# A nanobody against a Bacillales post-transcriptional regulator

## The target surface

The binder covers a stretch of helical surface and a neighboring loop on a post-transcriptional regulator from Bacillales. Both mix acidic side chains with hydrophobic ones. Every structure and binding outcome here comes from prediction rather than experiment.

Target sequence: MVTPEEQLEHYIISSKELLTIEDIKELEHFFNHREYEMAFEGLIIELTNIDKYPNNFSFSHWKSLGKHFKLDKETVFDEYIWEKFMKWGKSYL

Starting nanobody: DVQLVESGGGLVQPGGSLRLSCAASESTFSIYSFAWYRQGPGEQRELVAVISTRGKTYYADSVKGRFTISRDNAKNMVYLLMSNLRPEDTAVYYCNRVFFSPWGQGTQVTVSS

Predicted structure:
């Protein structure tokens, strides 16, 4: 079974074509230091800012992972990110 | 274009204290989260502390209990109070809006006897 951390890694990789090299390096920094909640929050901040979706995007799977990493509760970077994420994900197709 | 200017660095003895300042010229300062980062000689830049728009804070384990991040929205200022400094804290310290590309020049902190 794929772990939540493995799912997050796949999501970062699938977003590399959409984000700048510097954005990806910062996400990987948090990931490699096991700051997974910060890495996921950062990824969502960047994707919602550009209003783009990775090719393998599945809102239901991304939402489930977001709840696992507490994006709907206490966040570090953007206290409104869950609302932004929900709006952005619901707009997909 | 966001302009962030770090200051307050210097030479300090182990166990000492220092307060870094970050001045922002951005008119929407209050809607952003800010962070302090540091980069030691030959090392990658690492996150030190974050402060959210509502004042919630996060600290890297290496600085917990010794460093305090704060903000003054009226003055568009972010601060990092560093206490009980050690040689390992020697680095150039950068302030930035989180997930924002342009970096300032930073401010050098050197902890040495």
């Amino acid at each position: 079974m794929v772990t939540p951390e493995e799912q997050l890694e796949h999501y970062i990789i699938s977003s590399k074509e959409l984000l700048t090299i510097e954005d990806i390096k910062e996400l990987e920094h948090f990931f490699n230091h096991r700051e997974y909640e910060m890495a996921f929050e950062g990824l969502i901040i960047e994707l919602t800012n550009i209003d783009k979706y990775p090719n393998n995007f599945s809102f239901s799977h991304w939402k489930s992972l977001g709840k696992h990493f507490k994006l709907d509760k206490e966040t570090v970077f953007d206290e409104y990110i869950w609302e932004k994420f929900m709006k952005w994900g619901k707009s997909y197709l | 274009d966001v302009q962030l200017v770090e200051s307050g660095g210097g030479l300090v003895q182990p166990g000492g204290s220092l307060r870094l300042s970050c001045a922002a010229s951005e008119s929407t300062f209050s809607i952003y989260s800010f962070a302090w980062y540091r980069q030691g000689p030959g090392e990658q830049r690492e996150l030190v502390a974050v402060i959210s728009t509502r004042g919630k804070t996060y600290y890297a384990d290496s600085v917990k209990g010794r460093f305090t991040i704060s903000r003054d929205n009226a003055k568009n200022m972010v601060y990092l109070l560093m206490s009980n400094l050690r040689p390992e804290d020697t680095a150039v310290y950068y302030c930035n809006r989180v997930f924002f590309s342009p970096w300032g020049q930073g401010t050098q902190v050197t902890v040495s006897s």

Numbering runs sequentially along each chain and follows no antibody scheme. At the start, the binder's Phe99, in CDR3, lies against target Glu26, Leu27, Phe30, Gly42, Glu46 and Phe77. Binder Ser33, Val50 and Val98 also meet Phe77, while binder Arg54 forms a salt bridge with target Glu79. Each round modifies the best design so far and is compared with it.

## CDR2 and the helical surface

Round 1, Val50Ala/Ser52Gly, leaves the score essentially level and is not kept. Both substitutions shorten CDR2 side chains. Alanine gives up valine's packing on target Phe77, and glycine, like serine, only grazes target Val76. That packing appears dispensable in this pose.

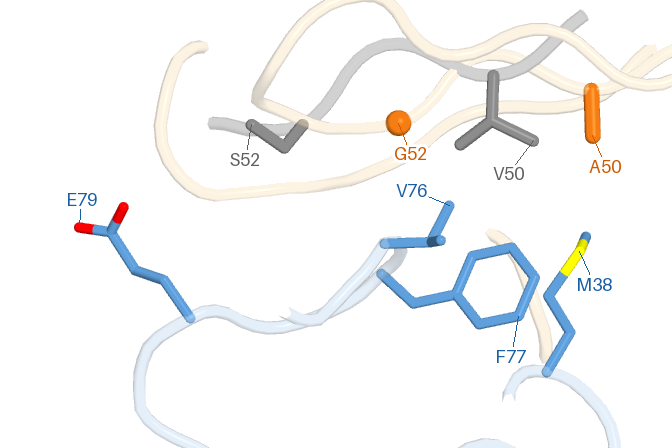
Val50Ala/Ser52Gly near target Val76 and Phe77, with old side chains gray, new ones orange and target residues blue. Here and below, any dashes link polar atoms that lie close in one sampled model; the text follows the consensus of the predictions, so the two can differ.

Round 2, Tyr58Phe/Phe99Leu, is inferior by the score. Binder Tyr58, in CDR2, rested on target Glu35 and Met38, and Phe99 spanned the helical surface. With one hydroxyl and one aromatic ring removed, no reliable pose emerges. Leucine may cover the broad patch less well, but either change could be responsible.

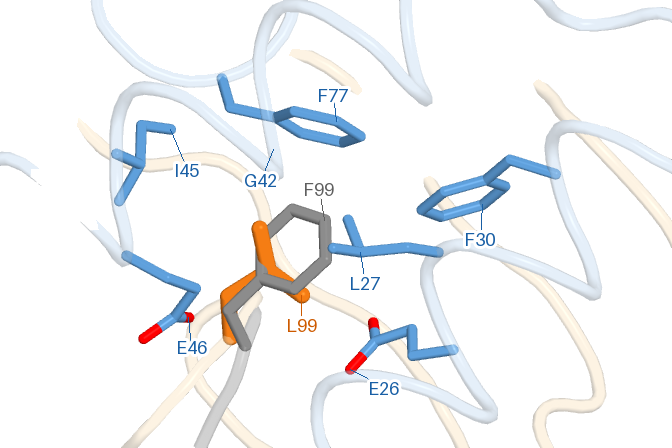
Phe99Leu beside target Leu27, Phe30 and Phe77.

Round 3, Ile31Leu/Ser52Lys, is predicted to boost binding, and both substitutions are carried forward. Position 31, in CDR1, has no stable contact either way. Lys52 reaches farther than serine, hydrogen-bonding to the backbone of target Thr75 and lying against Phe77 and Glu79. A long, positive side chain plausibly suits this acidic loop. The pose also shifts: binder Leu47 gains packing on Phe77 and Arg54 on target Tyr80, while binder Ser33 and Tyr37 lose some of theirs.

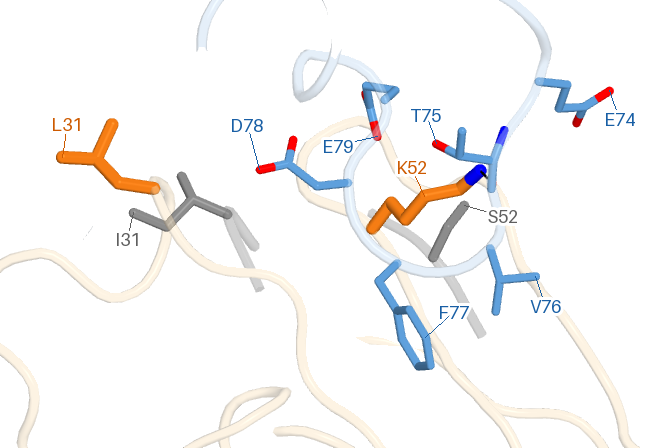
Ser52Lys/Ile31Leu with target Thr75, Phe77 and Glu79.

Round 4, Val50Ile/Phe99Tyr, underperforms badly in silico. Both original residues touched target Phe77, and both replacements are larger. The model cannot place the variant confidently, so crowding is only a possible explanation.

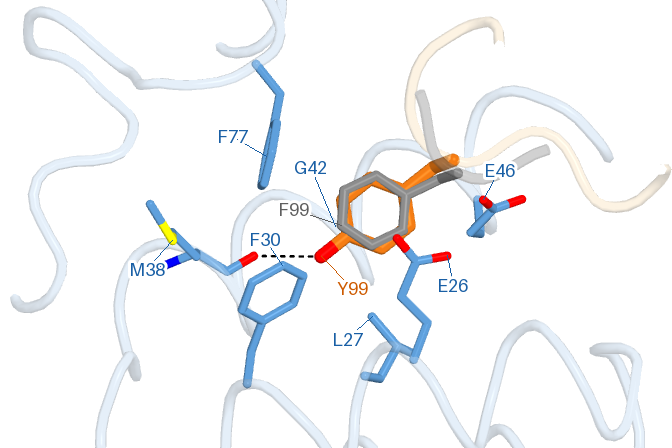
Phe99Tyr near target Phe30, Met38 and Phe77.

## Around the target's Phe77

With Ser33Leu/Ser101Asp, round 5 is far inferior by the score. Binder Ser33 hydrogen-bonded to the backbone of target Phe77, which a leucine side chain cannot do. Ser101, in CDR3, skimmed target Glu22 and Asp23, where aspartate could be repelled. No dependable pose remains to test either idea.

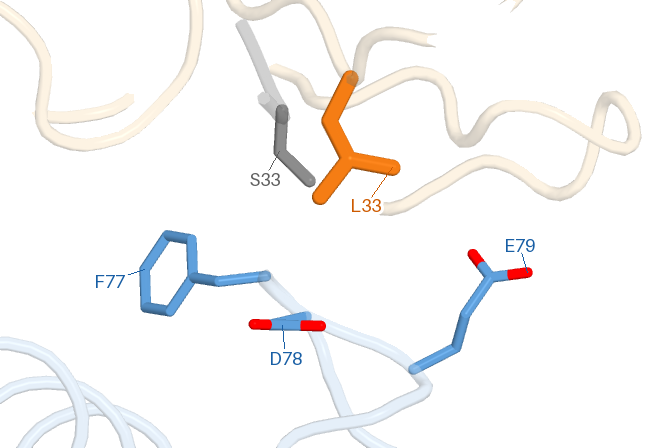
Ser33Leu beside target Phe77, Asp78 and Glu79.

Round 6, Lys52Met/Phe99Tyr, is predicted to diminish binding sharply. Methionine keeps much of lysine's length but lacks the charged group that can bond to target Thr75, and tyrosine adds a hydroxyl at the helical patch. The pose becomes uncertain, and the two effects cannot be separated.

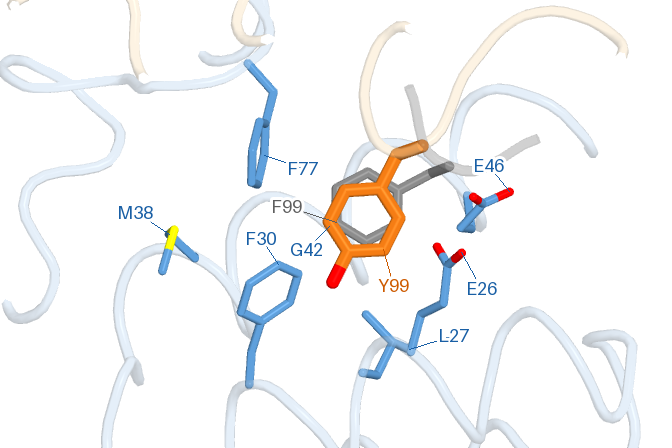
Phe99Tyr with target Glu26, Leu27 and Phe30.

Round 7 pairs Ser33Leu/Arg97Glu and falls far behind in silico, again without a credible pose. Besides removing the serine hydroxyl, it reverses a CDR3 charge that only brushed target Asn49. Added negative charge may be unwelcome near this acidic surface.

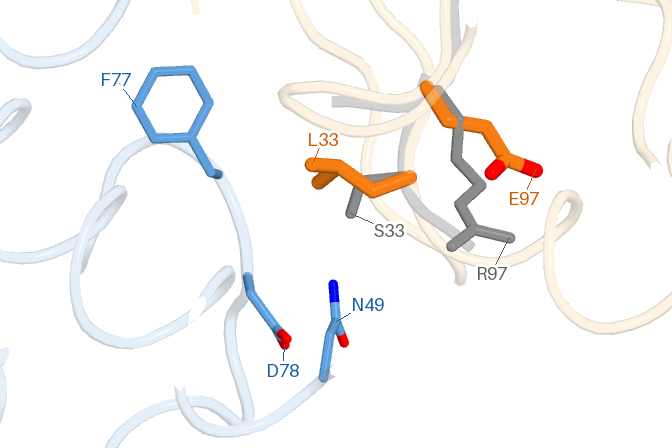
Ser33Leu/Arg97Glu laid onto the earlier pose, near target Asn49, Phe77 and Asp78.

Ser33Asp/Val98Gly, in round 8, is also greatly inferior by the score. Aspartate would sit near target Asp78, while glycine removes the side chain that packed on Phe77 and loosens CDR3. Either could explain why the model settles on no pose.

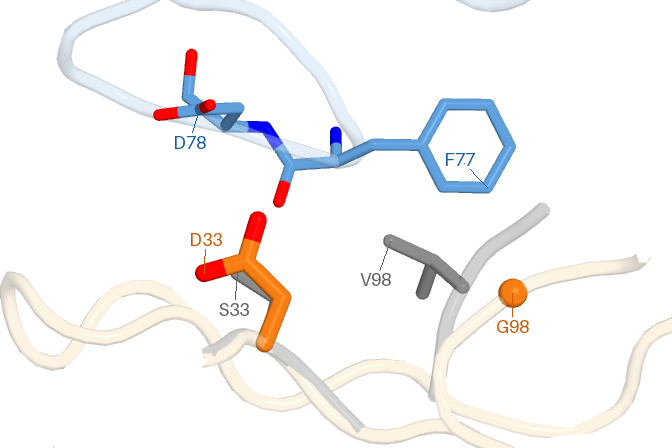
Ser33Asp/Val98Gly laid onto the earlier pose, beside target Phe77 and Asp78.

Round 9, Thr53Val/Val98Pro, strongly outperforms in silico and becomes the best design so far. In CDR2, Thr53 hydrogen-bonded to target Glu79. The similarly shaped but nonpolar valine bonds to it through its own backbone and adds packing on target Tyr80. Pro98 retains the contact with Phe77 and may stiffen CDR3. Both changes are plausible contributors.

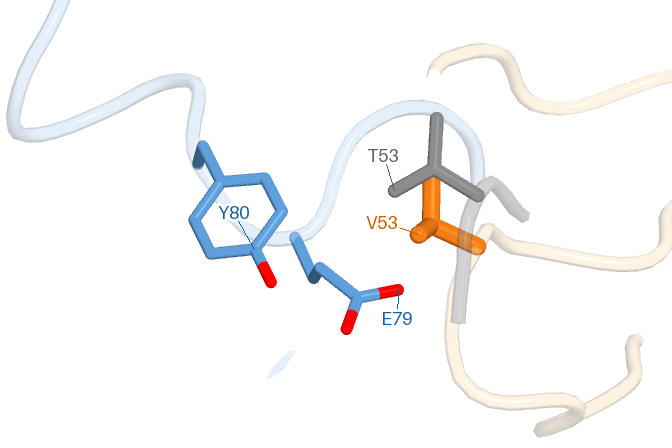
Thr53Val beside target Glu79 and Tyr80.

In round 10, Ser33Thr/Lys52Asn is predicted to diminish binding greatly. Threonine preserves the bond to the target's Phe77 backbone and adds packing. The shorter, neutral asparagine loses all of lysine's steady contacts. The binder's Val53 bond to Glu79, Arg54 packing on Tyr80 and Gln44 packing on target His29 also disappear. This points toward position 52, without isolating it.

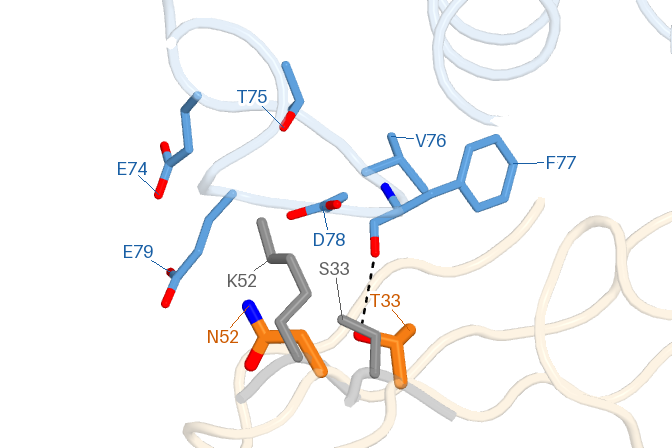
Lys52Asn/Ser33Thr with target Thr75, Phe77 and Glu79.

## The acidic loop and its surroundings

Round 11, Val53His/Pro98Met, is much inferior by the score. Histidine brings a polar ring where valine met target Tyr80, and methionine puts a long, flexible chain where proline met Phe77. Compact residues may fit this pose better, though the variant yields no trustworthy structure.

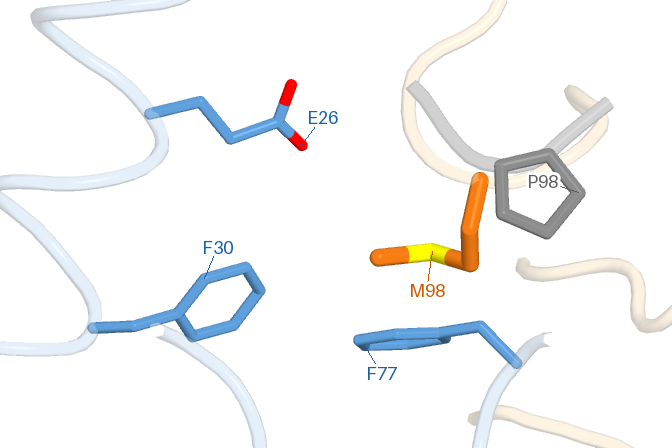
Pro98Met near target Glu26, Phe30 and Phe77.

Val53Ala/Arg54Tyr underperforms heavily in silico in round 12. Alanine loses the packing on target Tyr80 and the backbone bond to Glu79. Tyrosine keeps arginine's packing on both residues and a hydrogen bond to Tyr80, but cannot form the salt bridge. Lost nonpolar contact and lost charge pairing may both matter.

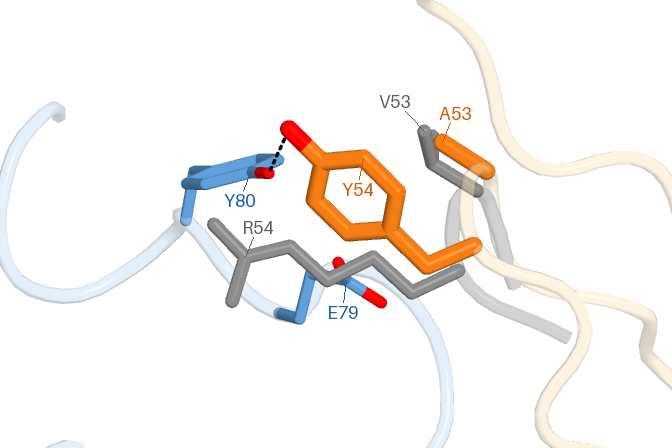
Arg54Tyr/Val53Ala beside target Glu79 and Tyr80.

For round 13, Val50Ile/Arg54Ala, the prediction is greatly diminished binding. Alanine abandons arginine's hold on target Glu79 and Tyr80. The pose shifts, and position 50 moves from target Val76 and Phe77 to Phe30. Binder Ser33 loses its bond to Phe77, and Gln44 leaves His29. New packing by binder Tyr37 and Tyr58 apparently cannot make up for this.

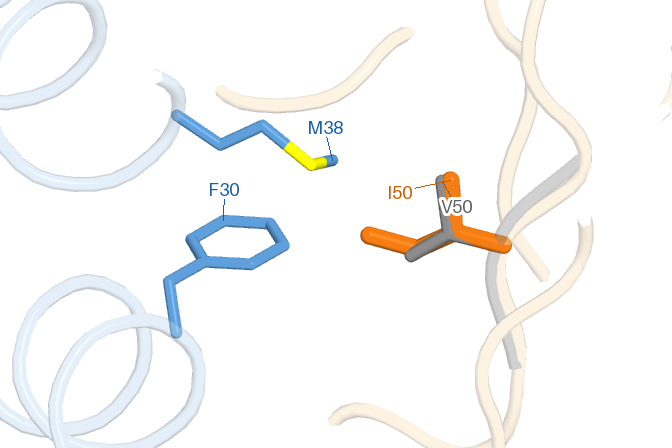
Val50Ile near target Phe30 and Met38, with the old binder laid onto the new pose.

Round 14, Ser33Glu/Tyr58Gly, is far inferior by the score and gives no convincing pose. Glutamate replaces the serine bonded to target Phe77 with a larger acid near Asp78. Glycine removes a ring that by now rests on target Met38 and Val76. Repulsion and lost packing are both reasonable suspects.

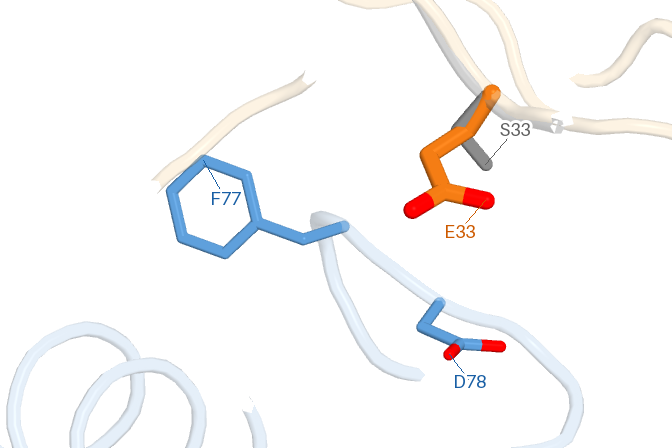
Ser33Glu laid onto the earlier pose, beside target Phe77 and Asp78.

In round 15, Arg54Trp/Tyr58Glu underperforms by a wide margin in silico. Tryptophan finds no lasting contact in place of arginine's salt bridge. In a shifted pose, Glu58 leaves Met38 and Val76 for target His29 and His33, and sits close to the like charge of Glu35. Binder Ser33 trades its hydrogen bond to Phe77 for packing alone. Both substitutions make the binder more negative, which probably suits this surface poorly.

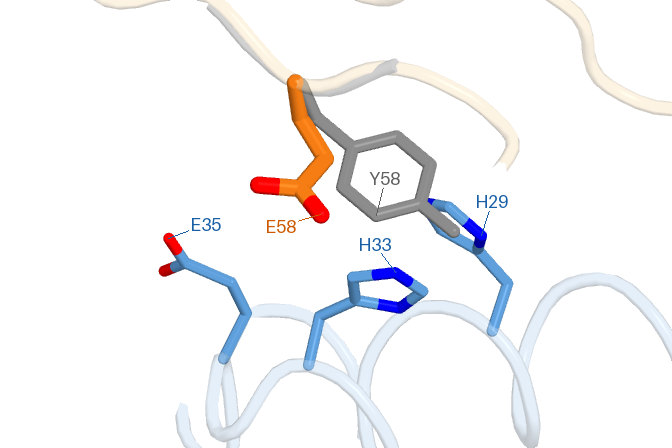
Tyr58Glu near target His29, His33 and Glu35, with the old binder laid onto the new pose.

Round 16, Arg54Trp/Pro98Leu, is predicted to diminish binding steeply. It removes the charge paired with target Glu79 and the rigid ring against Phe77. The model finds no firm placement, suggesting that hydrophobic bulk does not replace these features.

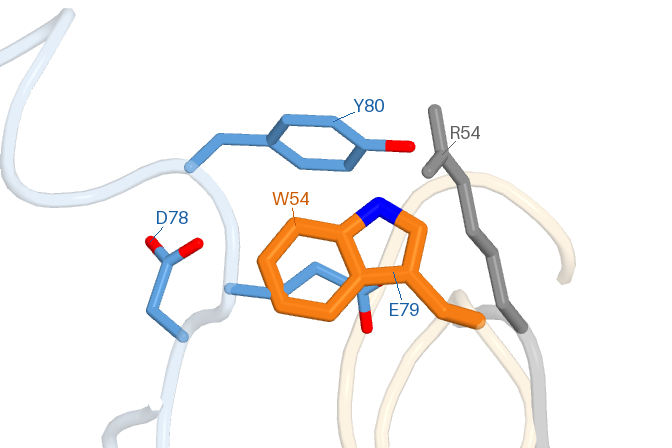
Arg54Trp laid onto the earlier pose, near target Asp78, Glu79 and Tyr80.

## Packing across the loop and helices

Val50Ala/Phe99Ala leaves round 17 far inferior by the score, with the pose unresolved. Val50 touched target Val76 and Phe77, while Phe99 covered the patch from Glu26 to Glu46 and reached Phe77. Ala50 was tolerated in round 1, so the missing ring is the likelier cause, although the pose has changed since then.

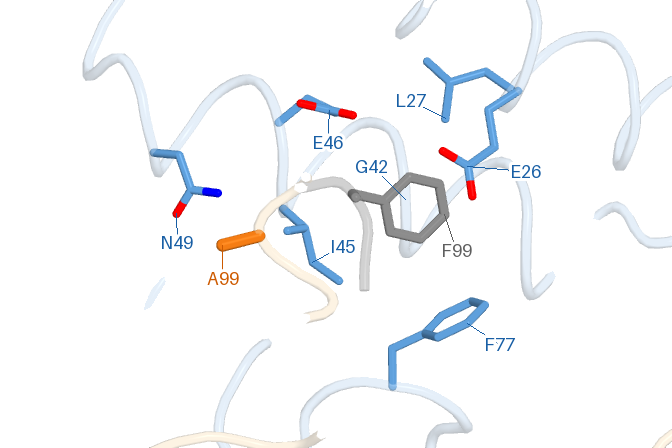
Phe99Ala laid onto the earlier pose, near target Leu27, Gly42, Ile45 and Phe77.

Round 18, Leu31Gly/Val53Leu, outperforms in silico, and both substitutions are kept. Leu31 had no stable contact, whereas Gly31 makes a backbone-to-backbone hydrogen bond with target Glu79. Leu53 gives up valine's Glu79 bond and Tyr80 packing to lie along target Thr75 through Glu79, bonding backbone to backbone with Val76. As the pose shifts, binder Tyr32 packs on Asp78 and Tyr80, and Ser33 pairs its backbone with that of Phe77. Binder Gln44 leaves His29, and Leu47 leaves Phe77. Glycine's flexibility and leucine's reach may together let the main chains meet more closely.

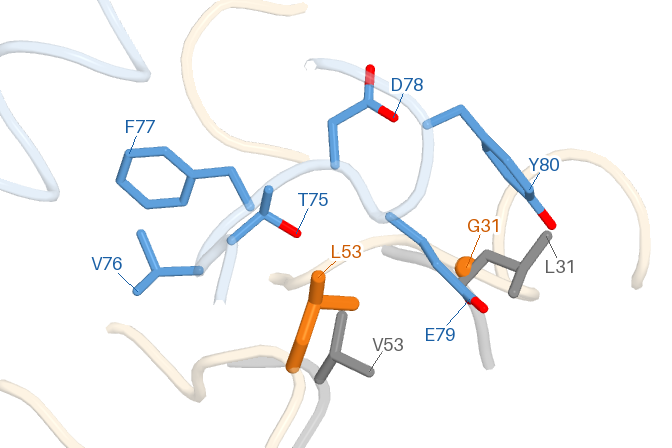
Val53Leu/Leu31Gly along target Thr75 to Tyr80, with the old binder laid onto the new pose.

Round 19, Arg54Tyr/Phe99Tyr, is predicted to diminish binding. Arg54 now packs on target Glu74, and its replacement only skims Thr75 and Glu79. Tyr99 keeps phenylalanine's contacts, adds Ile45, and hydrogen-bonds to target Glu26 and the backbone of Met38. Tyrosine can therefore fit here. The decline may reflect the lost arginine or the cost of burying a hydroxyl, and the contacts do not settle which.

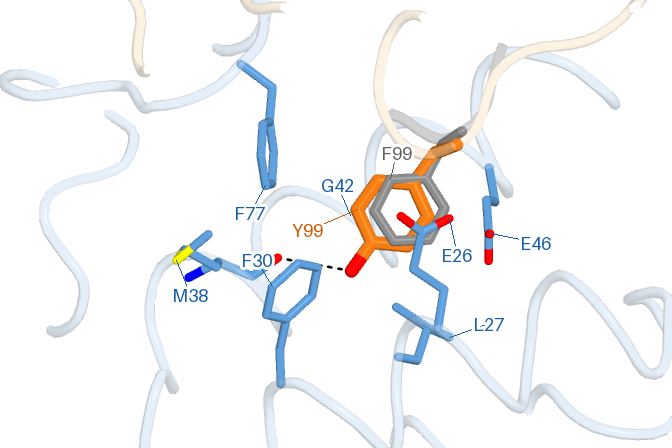
Phe99Tyr among target Glu26, Phe30, Met38 and Gly42.

## What the target wants from a binder

The best design overall comes from round 18. It differs from the start by Ile31Gly/Ser52Lys/Thr53Leu/Val98Pro, is far superior by the score, and has a confidently predicted interface.

Final nanobody: DVQLVESGGGLVQPGGSLRLSCAASESTFSGYSFAWYRQGPGEQRELVAVIKLRGKTYYADSVKGRFTISRDNAKNMVYLLMSNLRPEDTAVYYCNRPFFSPWGQGTQVTVSS

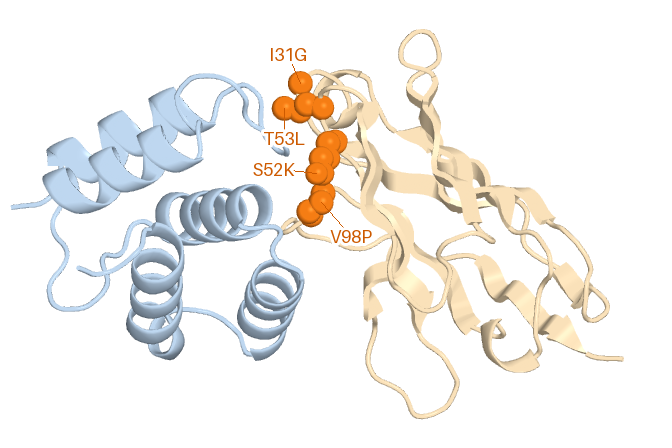
The final complex, with the target pale blue, the binder pale orange and side chains that differ from the start as orange spheres.

The predictions favor a binder that surrounds target Phe77 and pairs with the backbone of its loop. That means glycine at binder position 31, a small serine at 33, nonpolar leucine at 53 and compact proline at 98. On the helical surface, they favor phenylalanine at 99 and tyrosine at 58, which ends up against target His29, Phe30, Glu35 and Met38. Framework Tyr37, Gln44 and Leu47 add contacts with target Glu26, Lys25 and Phe30, respectively.

They also favor long, positive side chains at binder positions 52 and 54. In the final pose, Lys52 forms a salt bridge with target Glu35 and Arg54 rests on Glu74. The changes to avoid are added acids, bulk at 33, loss of these positive charges and a smaller residue at 99. Because every substitution was tested with a partner, these preferences remain inferences from paired predictions.